Mutations in a nanobody modelled against a DUF433 domain-containing protein

The target is a DUF433 domain-containing protein from Nostocales.

Target sequence: MATATNIGTLVTCSPDINNGRPVITGTKTSVSRVVVLYKQGANAEEIARRISHLNLAQVYAALAYYHVNRHQIETELAQAEAEYWNLAELHSQKDKNTDE

Starting nanobody, numbered sequentially like the target: QVQLQESGGGLVQAGGSLRLSCAASGRTSGLKVMGWFRKAPGKEREFVAAINLKGDKTYYADSVKGRFAFSRDNAKNTVYLQMNSLKPEDTAVYYCVAAYYAFTLGSDYDDIAYWGQGTQVTVSS

Co-folded model of the target and the binder:
């Protein structure tokens, strides 16, 4: 039987990498980065073209990981968005307090 | 998918004013943020201003706060940057940016956010 790659090995979760958030194995590219493009309407071929160091298998593995772990990834996206706006709001409040 | 068209750049004397415009077209209904960055020769691209498209709250870099005002025309998907009390150090190419996720405005996500072609602002002393 020919050797076949386990699709699960294409995604890595390690505490030492990306704060434990899933990445495409052997890269610094997060599953969330692929998922954002997908949610914006890009198909896998467009995503592979835009993130040119990824092949189509890696893109599909990230998308499969997303669909299996949807709650986890959606929570990561929501947390990133909230943190962005929380930091923006704190900066705005700090300036108000310090400028007086 | 989303196209951004800037206008309003030019040459102005120190202390003067300019108003930049950025019109968004295409698949704009999912956008959550629009903003402005600038790139001066020999410097890293830097954040200037952003608007949260839900509720229209605006945020500014310290270097422009009090001098620049960001606003939005909801009917036209157009945002404006009113730049007052301009200084020579404001000289840069100004880029409009838009995104479906605000956290993608960082440097690690430049390939995800939508960027305009840039408009030159030159402030002479």
């Amino acid at each position: 039987m020919a050797t076949a790659t386990n699709i699960g090995t294409l995604v890595t979760c390690s505490p030492d990498i990306n704060n434990g958030r899933p990445v495409i194995t052997g890269t610094k590219t997060s599953v969330s980065r692929v998922v954002v493009l997908y949610k914006q309407g890009a198909n896998a071929e467009e995503i592979a073209r835009r993130i040119s160091h990824l092949n189509l298998a890696q893109v599909y593995a990230a998308l499969a990981y997303y669909h299996v772990n949807r709650h986890q990834i959606e929570t990561e996206l929501a947390q990133a968005e909230a943190e962005y706006w929380n930091l923006a709001e704190l900066h705005s409040q700090k300036d108000k307090n310090t400028d007086e | 998918q989303v196209q951004l068209q800037e206008s309003g750049g030019g040459l102005v004397q120190a202390g003067g004013s300019l108003r930049l415009s950025c019109a968004a077209s295409g698949r704009t209904s999912g956008l959550k943020v629009m903003g402005w960055f600038r790139k001066a020769p020999g410097k890293e691209r830097e954040f200037v201003a952003a608007i949260n498209l839900k509720g229209d709250k605006t945020y500014y870099a310290d270097s422009v706060k009090g001098r620049f005002a960001f606003s939005r025309d909801n009917a036209k998907n157009t945002v404006y940057l009113q730049m007052n009390s301009l200084k020579p150090e404001d000289t840069a190419v100004y880029y409009c940016v838009a995104a479906y996720y605000a956290f993608t405005l960082g440097s690690d996500y430049d390939d995800i956010a939508y960027w305009g072609q840039g408009t030159q602002v030159t402030v002479s002393s």

All structures are computer models, and the effects on binding are predicted from them rather than measured.

The first candidate combines N52F and Y59V in CDR2 and is computed to be strongly unfavorable. Both new side chains still rest against target Trp85, and Val59 also reaches Ala88. The binder's CDR3 gains contacts with Glu81 and Arg50, but its framework loses a hydrogen bond from Asp62 to target His91 and a salt bridge from Lys65 to target Asp95. The cost may lie in these neighboring polar links. The starting design remains the parent sequence.

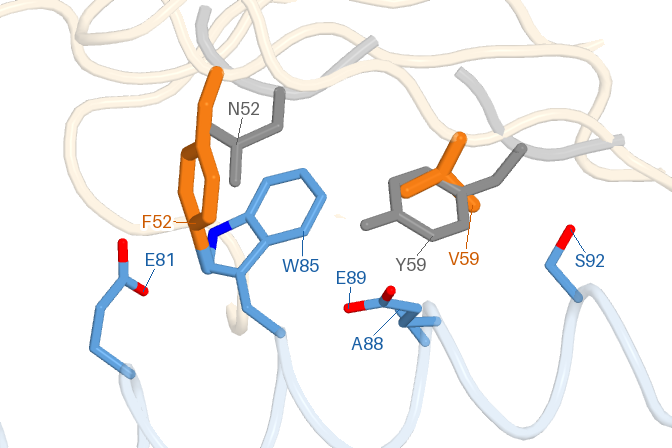
Y59V and N52F near target Trp85, Ala88 and Glu89, with old side chains in gray, new ones in orange and target residues in blue. In every panel, a dashed line is a polar contact in that particular model; the description keeps to bonds found in a majority of the models.

Together, R27G, L105P and D111N are also computed to be strongly unfavorable. In the parent sequence, Arg27 of CDR1 hydrogen bonds to the backbone of target Gln40, while in CDR3 Leu105 grazes target Tyr84 and Asp111 forms a salt bridge with target Arg33. The mutations remove two charges and alter backbone flexibility. The complex cannot be modelled reliably, so the cause remains open.

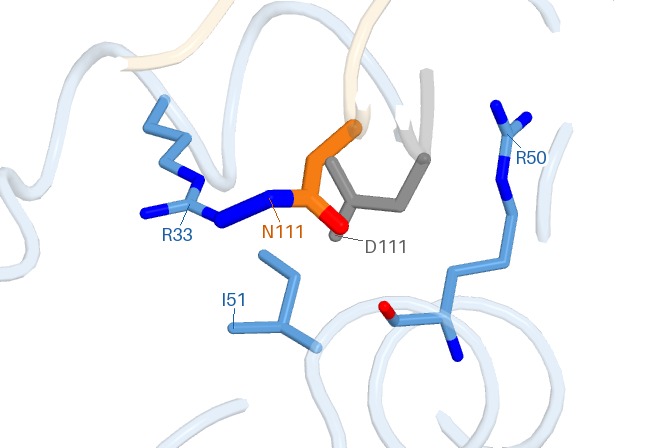
D111N near target Arg33, Arg50 and Ile51.

For N52D with Y109P, the computed effect is unfavorable. Binder Asp52 stays against target Trp85, but Pro109 in CDR3 lacks the tyrosine's contact with target Arg33. Binder Asp111 and Ile112 also lose hold of that arginine, and the Asp62 bond to His91 disappears. Proline may reshape this stretch of the loop, although the pair does not separate the two effects.

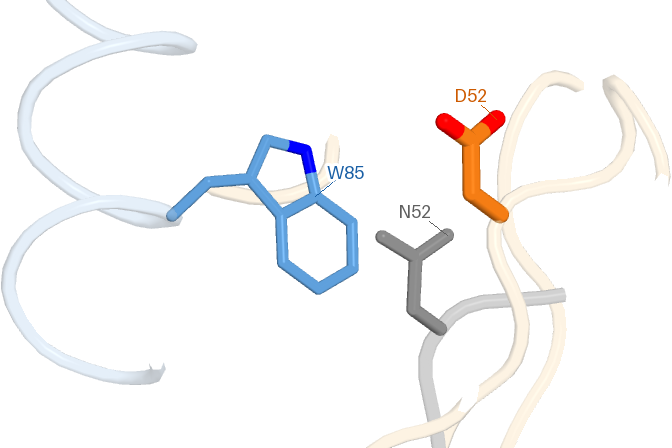
N52D beside target Trp85.

The CDR2 pair N52I and K57T is computed to be unfavorable. Ile52 maintains contact with target Trp85, whereas the short, neutral Thr57 cannot replace the lysine's salt bridge to target Glu89. The nanobody shifts, gaining contacts with Glu81 and Tyr84 but losing its hydrogen bond to His91 and salt bridge to Asp95. The added contacts apparently do not compensate.

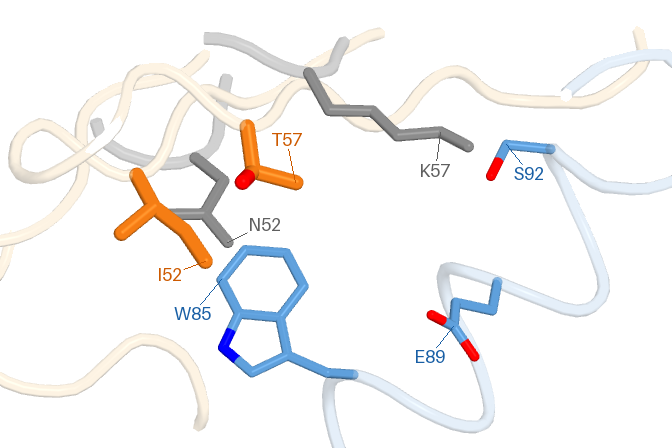
N52I and K57T near target Trp85, Glu89 and Ser92.

Pairing N52I with Y101D gives a strongly unfavorable computed result. The parent's Tyr101, in CDR3, lies against target Val36, and no dependable binding arrangement emerges for the candidate. Aspartate would replace an aromatic ring with a charge beside nonpolar valine and near acidic Glu81. That is a plausible liability, since the preceding candidate could still be placed with Ile52.

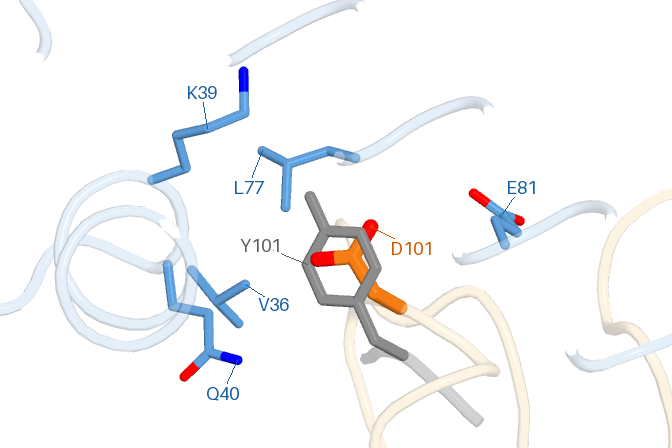
Y101D among target Val36, Lys39, Leu77 and Glu81.

The candidate carrying Y59A and I112E is computed to be neutral. Ala59 only skims target Trp85 and Ala88, and Glu112 keeps the isoleucine's contacts with target Val36 and Leu37 but not Arg33. Binder Lys57 trades its Glu89 salt bridge for contact with Trp85, while Tyr100 and Tyr101 engage target Lys39, the latter through a hydrogen bond. Gains and losses appear to balance, and the parent sequence is retained.

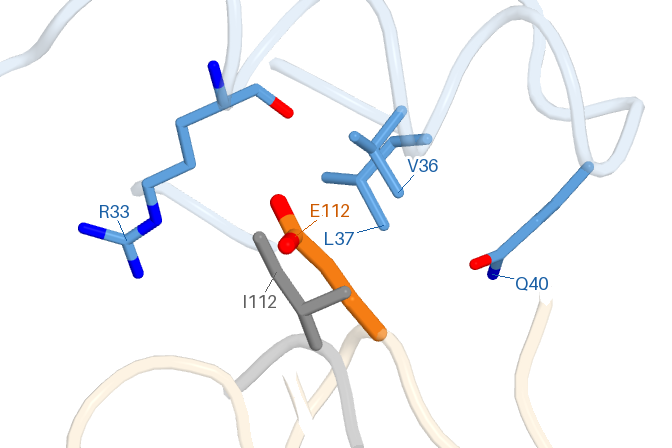
I112E near target Arg33, Val36 and Leu37.

A strongly unfavorable effect is computed for Y59W with A102L, both of which enlarge a side chain. In the parent sequence, Tyr59 covers target Trp85 and Ala88. Ala102 of CDR3 sits against target Tyr84 and Trp85, with its backbone hydrogen bonded to Glu81. The candidate has no reliable modelled placement. Crowding is a possible cause, particularly where alanine lets the loop approach the helix closely.

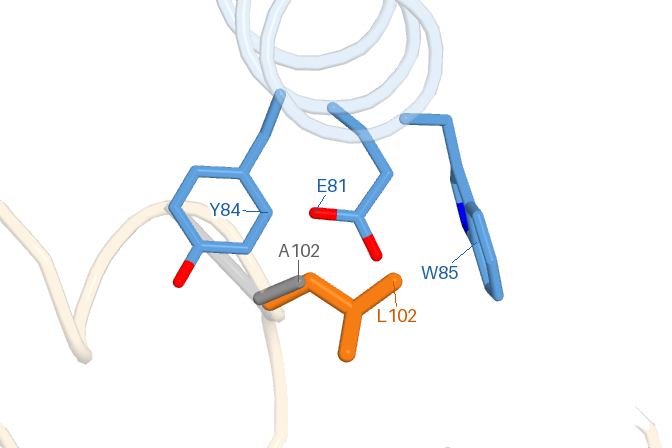
A102L beside target Glu81, Tyr84 and Trp85.

F103L and D111W, both in CDR3, are jointly computed to be highly unfavorable. The parent's Phe103 lies across target Leu77, Ala80 and Glu81 and makes a backbone hydrogen bond to Glu81. Leucine offers less flat surface there, and tryptophan cannot reproduce the Asp111 salt bridge to target Arg33. Either loss could matter, but the model is too uncertain to show the new contacts.

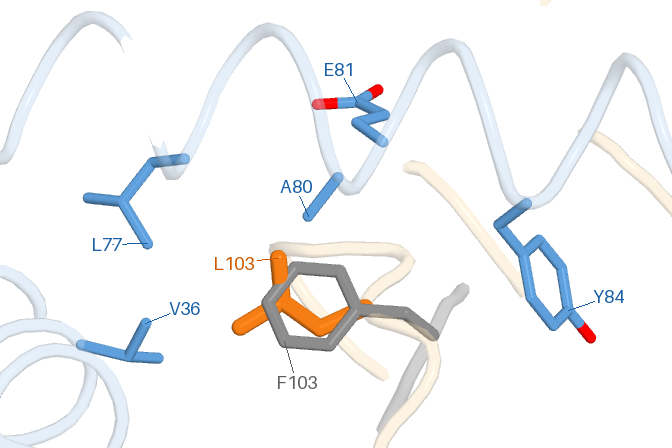
F103L near target Leu77, Ala80, Glu81 and Tyr84.

The combination of R27L, N52D and Y59W is computed to be unfavorable. Leu27 gives up the arginine's hydrogen bond to target Gln40. Asp52 remains on target Trp85, and Trp59 extends the tyrosine's coverage to target Tyr84, while binder Tyr101 picks up Glu81. The framework bonds to His91 and Asp95 are lost again. Tryptophan can therefore be accommodated at position 59, which points toward Leu102 as the likelier obstacle in the earlier pair.

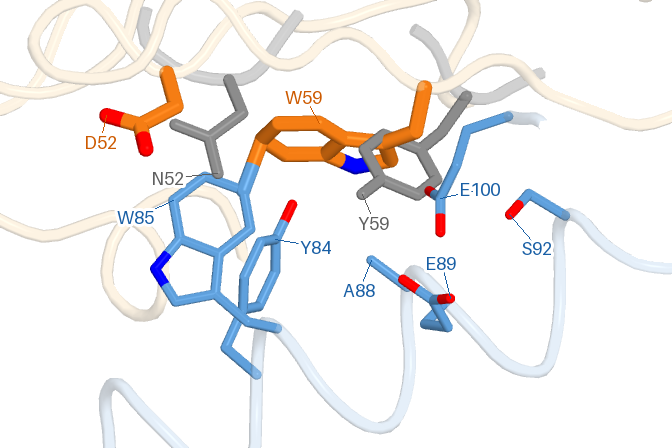
Y59W and N52D near target Tyr84, Trp85 and Ala88.

With V33L, N52Q and Y59N, the computed outcome is likewise unfavorable. Binder Leu33 in CDR1 and Gln52 both preserve contact with target Trp85. Asn59 hydrogen bonds to target Ser92 but leaves Trp85 and Ala88, and the framework bonds to His91 and Asp95 break. An exposed hydrogen bond competes with water and may be poor compensation for these losses.

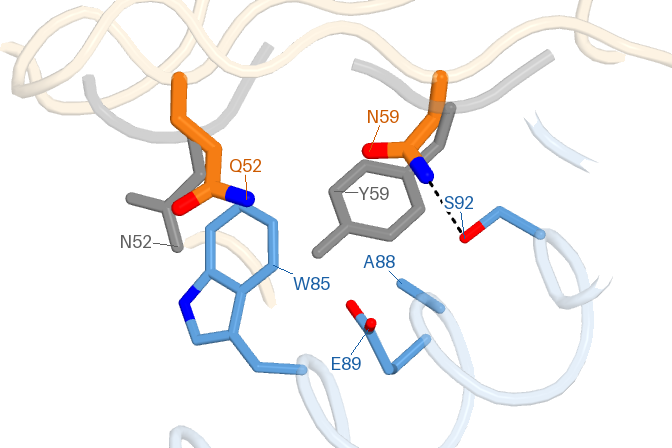
Y59N and N52Q near target Trp85, Ala88 and Ser92.

N52D together with Y100F is computed to be unfavorable. Asp52 still meets target Trp85, and Phe100 in CDR3 rests on target Gln40 as the tyrosine did, despite lacking its hydroxyl. The only evident loss is the bond from binder Asp62 to target His91, so the local contacts explain little.

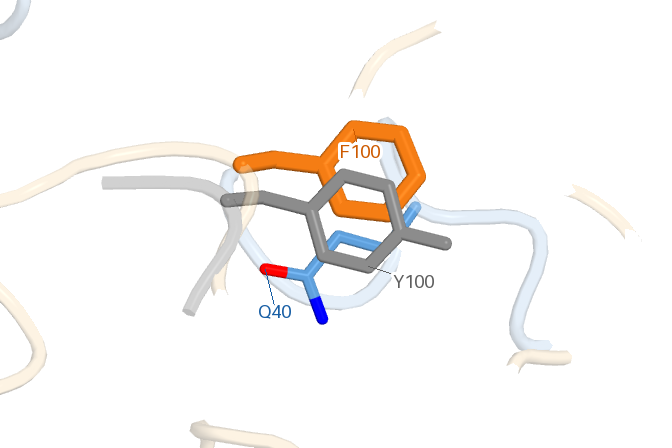
Y100F beside target Gln40.

For R27D and L105Q, the computed change is strongly unfavorable. Aspartate reverses the charge at binder position 27 and cannot donate the arginine's hydrogen bond to the Gln40 backbone. Glutamine puts a polar group where Leu105 lightly met target Tyr84. No trustworthy complex is obtained, as with the earlier candidate that changed both positions, and their contributions remain unresolved.

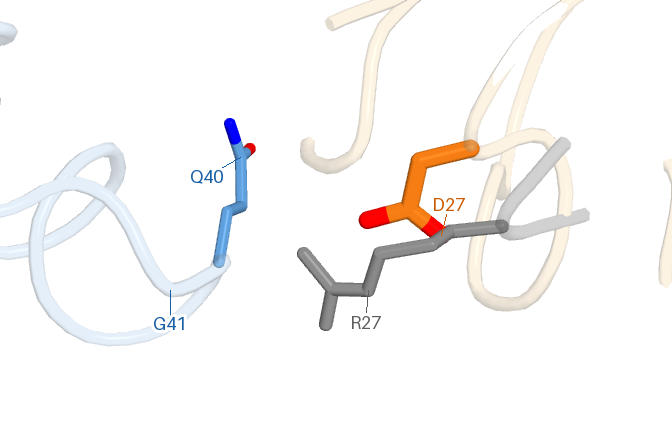
R27D near target Gln40 and Gly41.

K57R with D108N is computed to be favorable. Arg57 keeps the salt bridge to target Glu89 and adds a hydrogen bond to Ser92, although it approaches the like charge of Lys96. In CDR3, Asp108 only grazed target Arg33, whereas Asn108 makes a backbone hydrogen bond with it. Binder Tyr59 also gains a hydrogen bond to Glu89. The richer polar network probably helps, though neither mutation is tested alone. This candidate becomes the parent sequence.

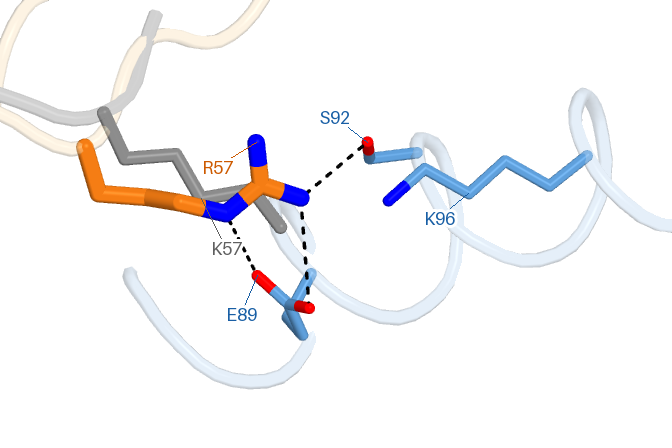
K57R near target Glu89, Ser92 and Lys96.

Adding N52D, T104L and Y114A is computed to be favorable as well. Asp52 stays on target Trp85. In CDR3, Leu104 makes full contact with target Val36, which threonine hardly reached, and Ala114 gives up a marginal contact with Gln40. Binder Arg57 moves onto Trp85, leaving both its Glu89 salt bridge and the nearby Lys96 charge. Binder Val33 leaves Trp85, and Tyr59 gains Tyr84 and His91. Leucine against valine is an attractive hydrophobic explanation, especially as N52D previously appeared only in unfavorable combinations, but it is not isolated. All three mutations are carried forward.

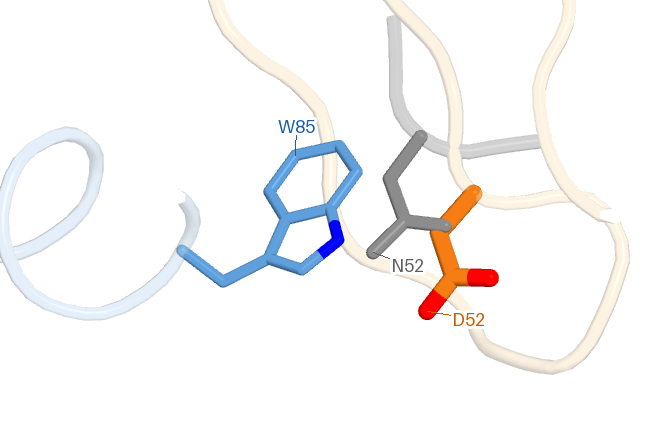
N52D next to target Trp85.

A50S, A99P and D111E together are computed to be strongly unfavorable. Ser50 in CDR2 gains a hydrogen bond to target Tyr84, while Pro99 in CDR3 loses a faint contact with Gln40. The parent's Asp111 pairs with target Arg33, lies against Leu37 and makes a backbone hydrogen bond with Gln40; the longer Glu111 merely brushes Leu37 and Arg50. The backbone bonds from binder Tyr100 to Gln40 and Phe103 to Glu81 also vanish, as does the Leu104 contact with Val36. Proline or glutamate may displace the loop, and retaining the negative charge does not preserve the salt bridge here.

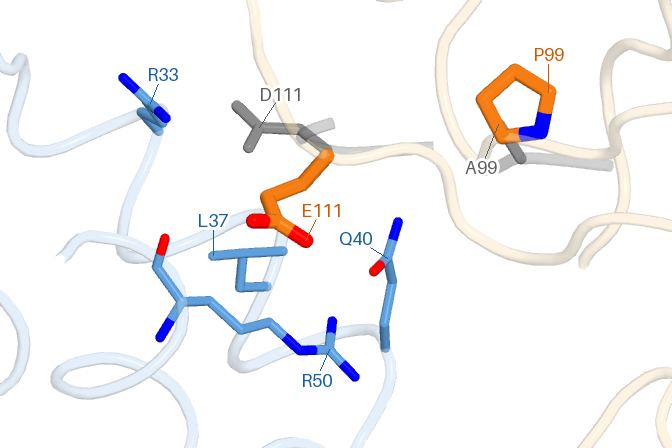
D111E and A99P near target Arg33, Leu37, Gln40 and Arg50.

A favorable effect is computed for Y109P with I112V. In this parent sequence, Tyr109 has no persistent target contact, and neither does its replacement. Val112, like the isoleucine, only grazes target Gln40. The contacts do not explain the gain, though proline could stabilize the loop's shape. Y109P was part of an unfavorable pair when Tyr109 still touched target Arg33, suggesting that its effect depends on context. Both mutations enter the parent sequence.

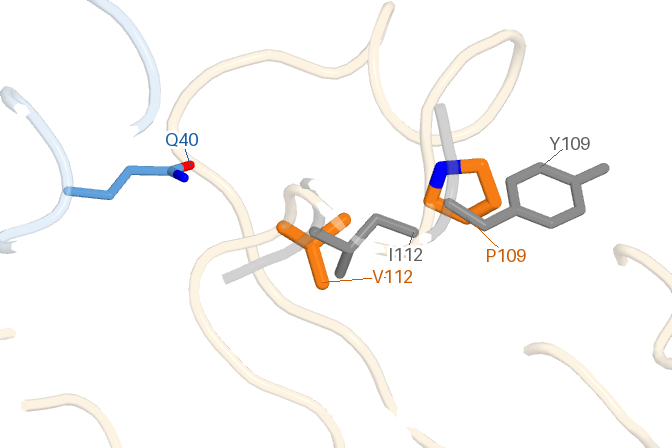
I112V and Y109P with target Gln40.

The candidate with Y100L and F103V is computed to be unfavorable. Leu100 preserves the tyrosine's contacts with target Lys39 and Gln40, including the backbone hydrogen bond. Val103 keeps its backbone bond to target Glu81 and its contact with Tyr84, but no longer covers Leu77, Ala80 or Glu81. Binder Val112 gains a backbone bond with target Arg50. The missing phenyl ring is the likelier cost, consistent with the earlier pair containing F103L.

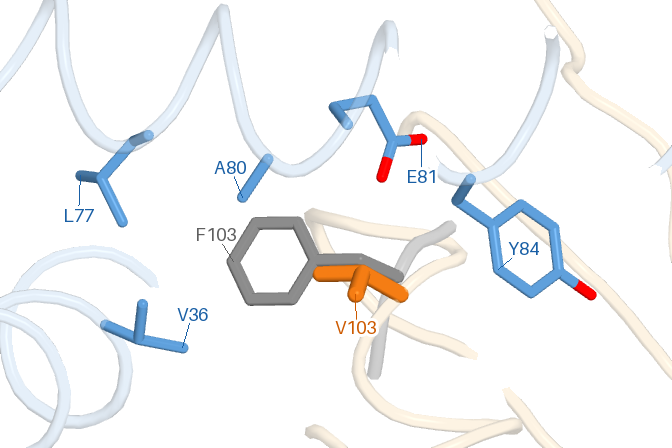
F103V near target Leu77, Ala80, Glu81 and Tyr84.

Introducing G55D and the reversion R57K in CDR2 has an unfavorable computed effect. Binder position 55 makes no lasting target contact with either residue. Lys57 restores the salt bridge to target Glu89 in place of the arginine's contact with Trp85. Binder Val33 and Tyr59 return to Trp85, Tyr59 leaves His91, and Ala113 gains a backbone bond with Gln40. Arginine's flat guanidinium group may suit the tryptophan better, or the loop may need glycine's flexibility.

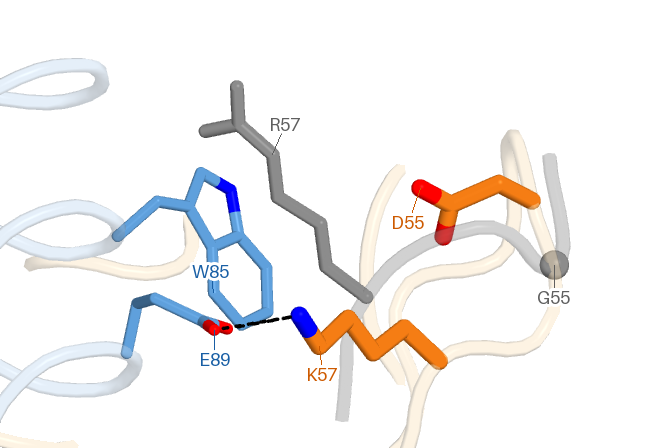
R57K and G55D near target Trp85 and Glu89.

I51L combined with D111N is computed to be unfavorable. Leu51 in CDR2 remains at the fringe of target Trp85, much like isoleucine. Asn111 keeps the backbone hydrogen bond with target Gln40 but loses the Arg33 salt bridge and the Leu37 contact. Because asparagine is nearly the same size as aspartate, the missing charge is the most plausible cause.

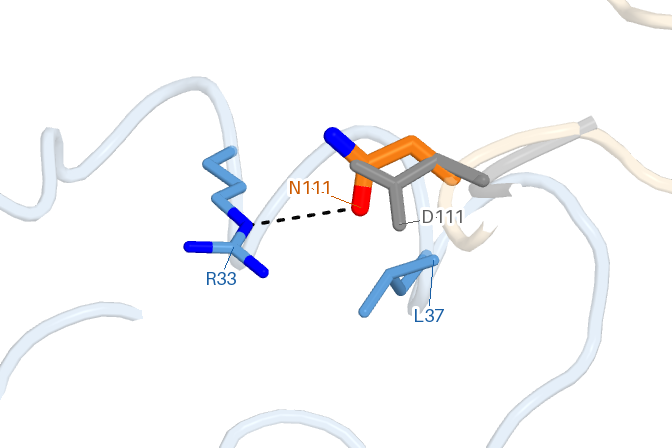
D111N beside target Arg33 and Leu37.

The best design is thus the parent sequence carrying N52D, K57R, T104L, D108N, Y109P, I112V and Y114A. It is computed to be far more favorable than the starting nanobody, and its interface is modelled with confidence.

Final sequence: QVQLQESGGGLVQAGGSLRLSCAASGRTSGLKVMGWFRKAPGKEREFVAAIDLKGDRTYYADSVKGRFAFSRDNAKNTVYLQMNSLKPEDTAVYYCVAAYYAFLLGSNPDDVAAWGQGTQVTVSS

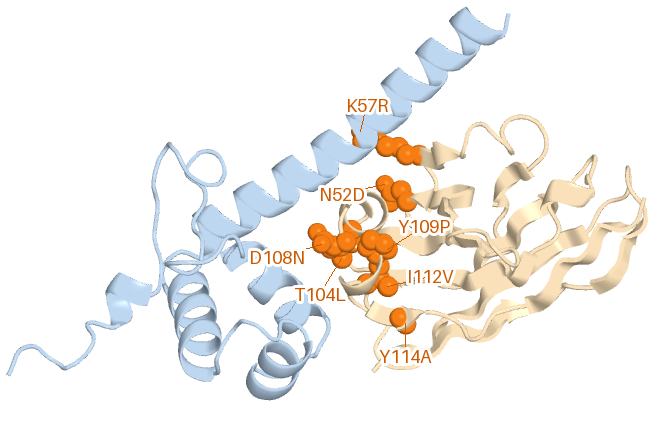
The whole final complex, with the target in pale blue, the binder in pale orange and side chains that differ from the start as orange spheres.

The predictions favor a binder whose CDR3 covers the helical surface formed by target Val36, Leu77, Ala80, Glu81 and Tyr84. This calls for aromatic rings at binder positions 101 and 103, a small residue at 102 and a hydrophobic one such as leucine at 104, with backbone hydrogen bonds from 102 and 103 to Glu81. Beside this patch, binder Tyr100 meets target Lys39 and Gln40, and Tyr101 hydrogen bonds to Lys39. Aspartate at 111 appears to have the charge and length that suit target Arg33, as every candidate replacing it is computed to be unfavorable.

Farther along the target, the favored arrangement places binder Asp52 and Arg57 against Trp85 and Tyr59 against Ala88 and His91, while framework Asp62 and Lys65 bond to His91 and Asp95. A salt bridge to Glu89 appears dispensable. The predictions argue against shrinking Phe103, enlarging Ala102, charging position 101, replacing Arg27 and making CDR2 changes that disrupt the framework bonds. Since every candidate combines mutations, these preferences for individual positions remain inferences.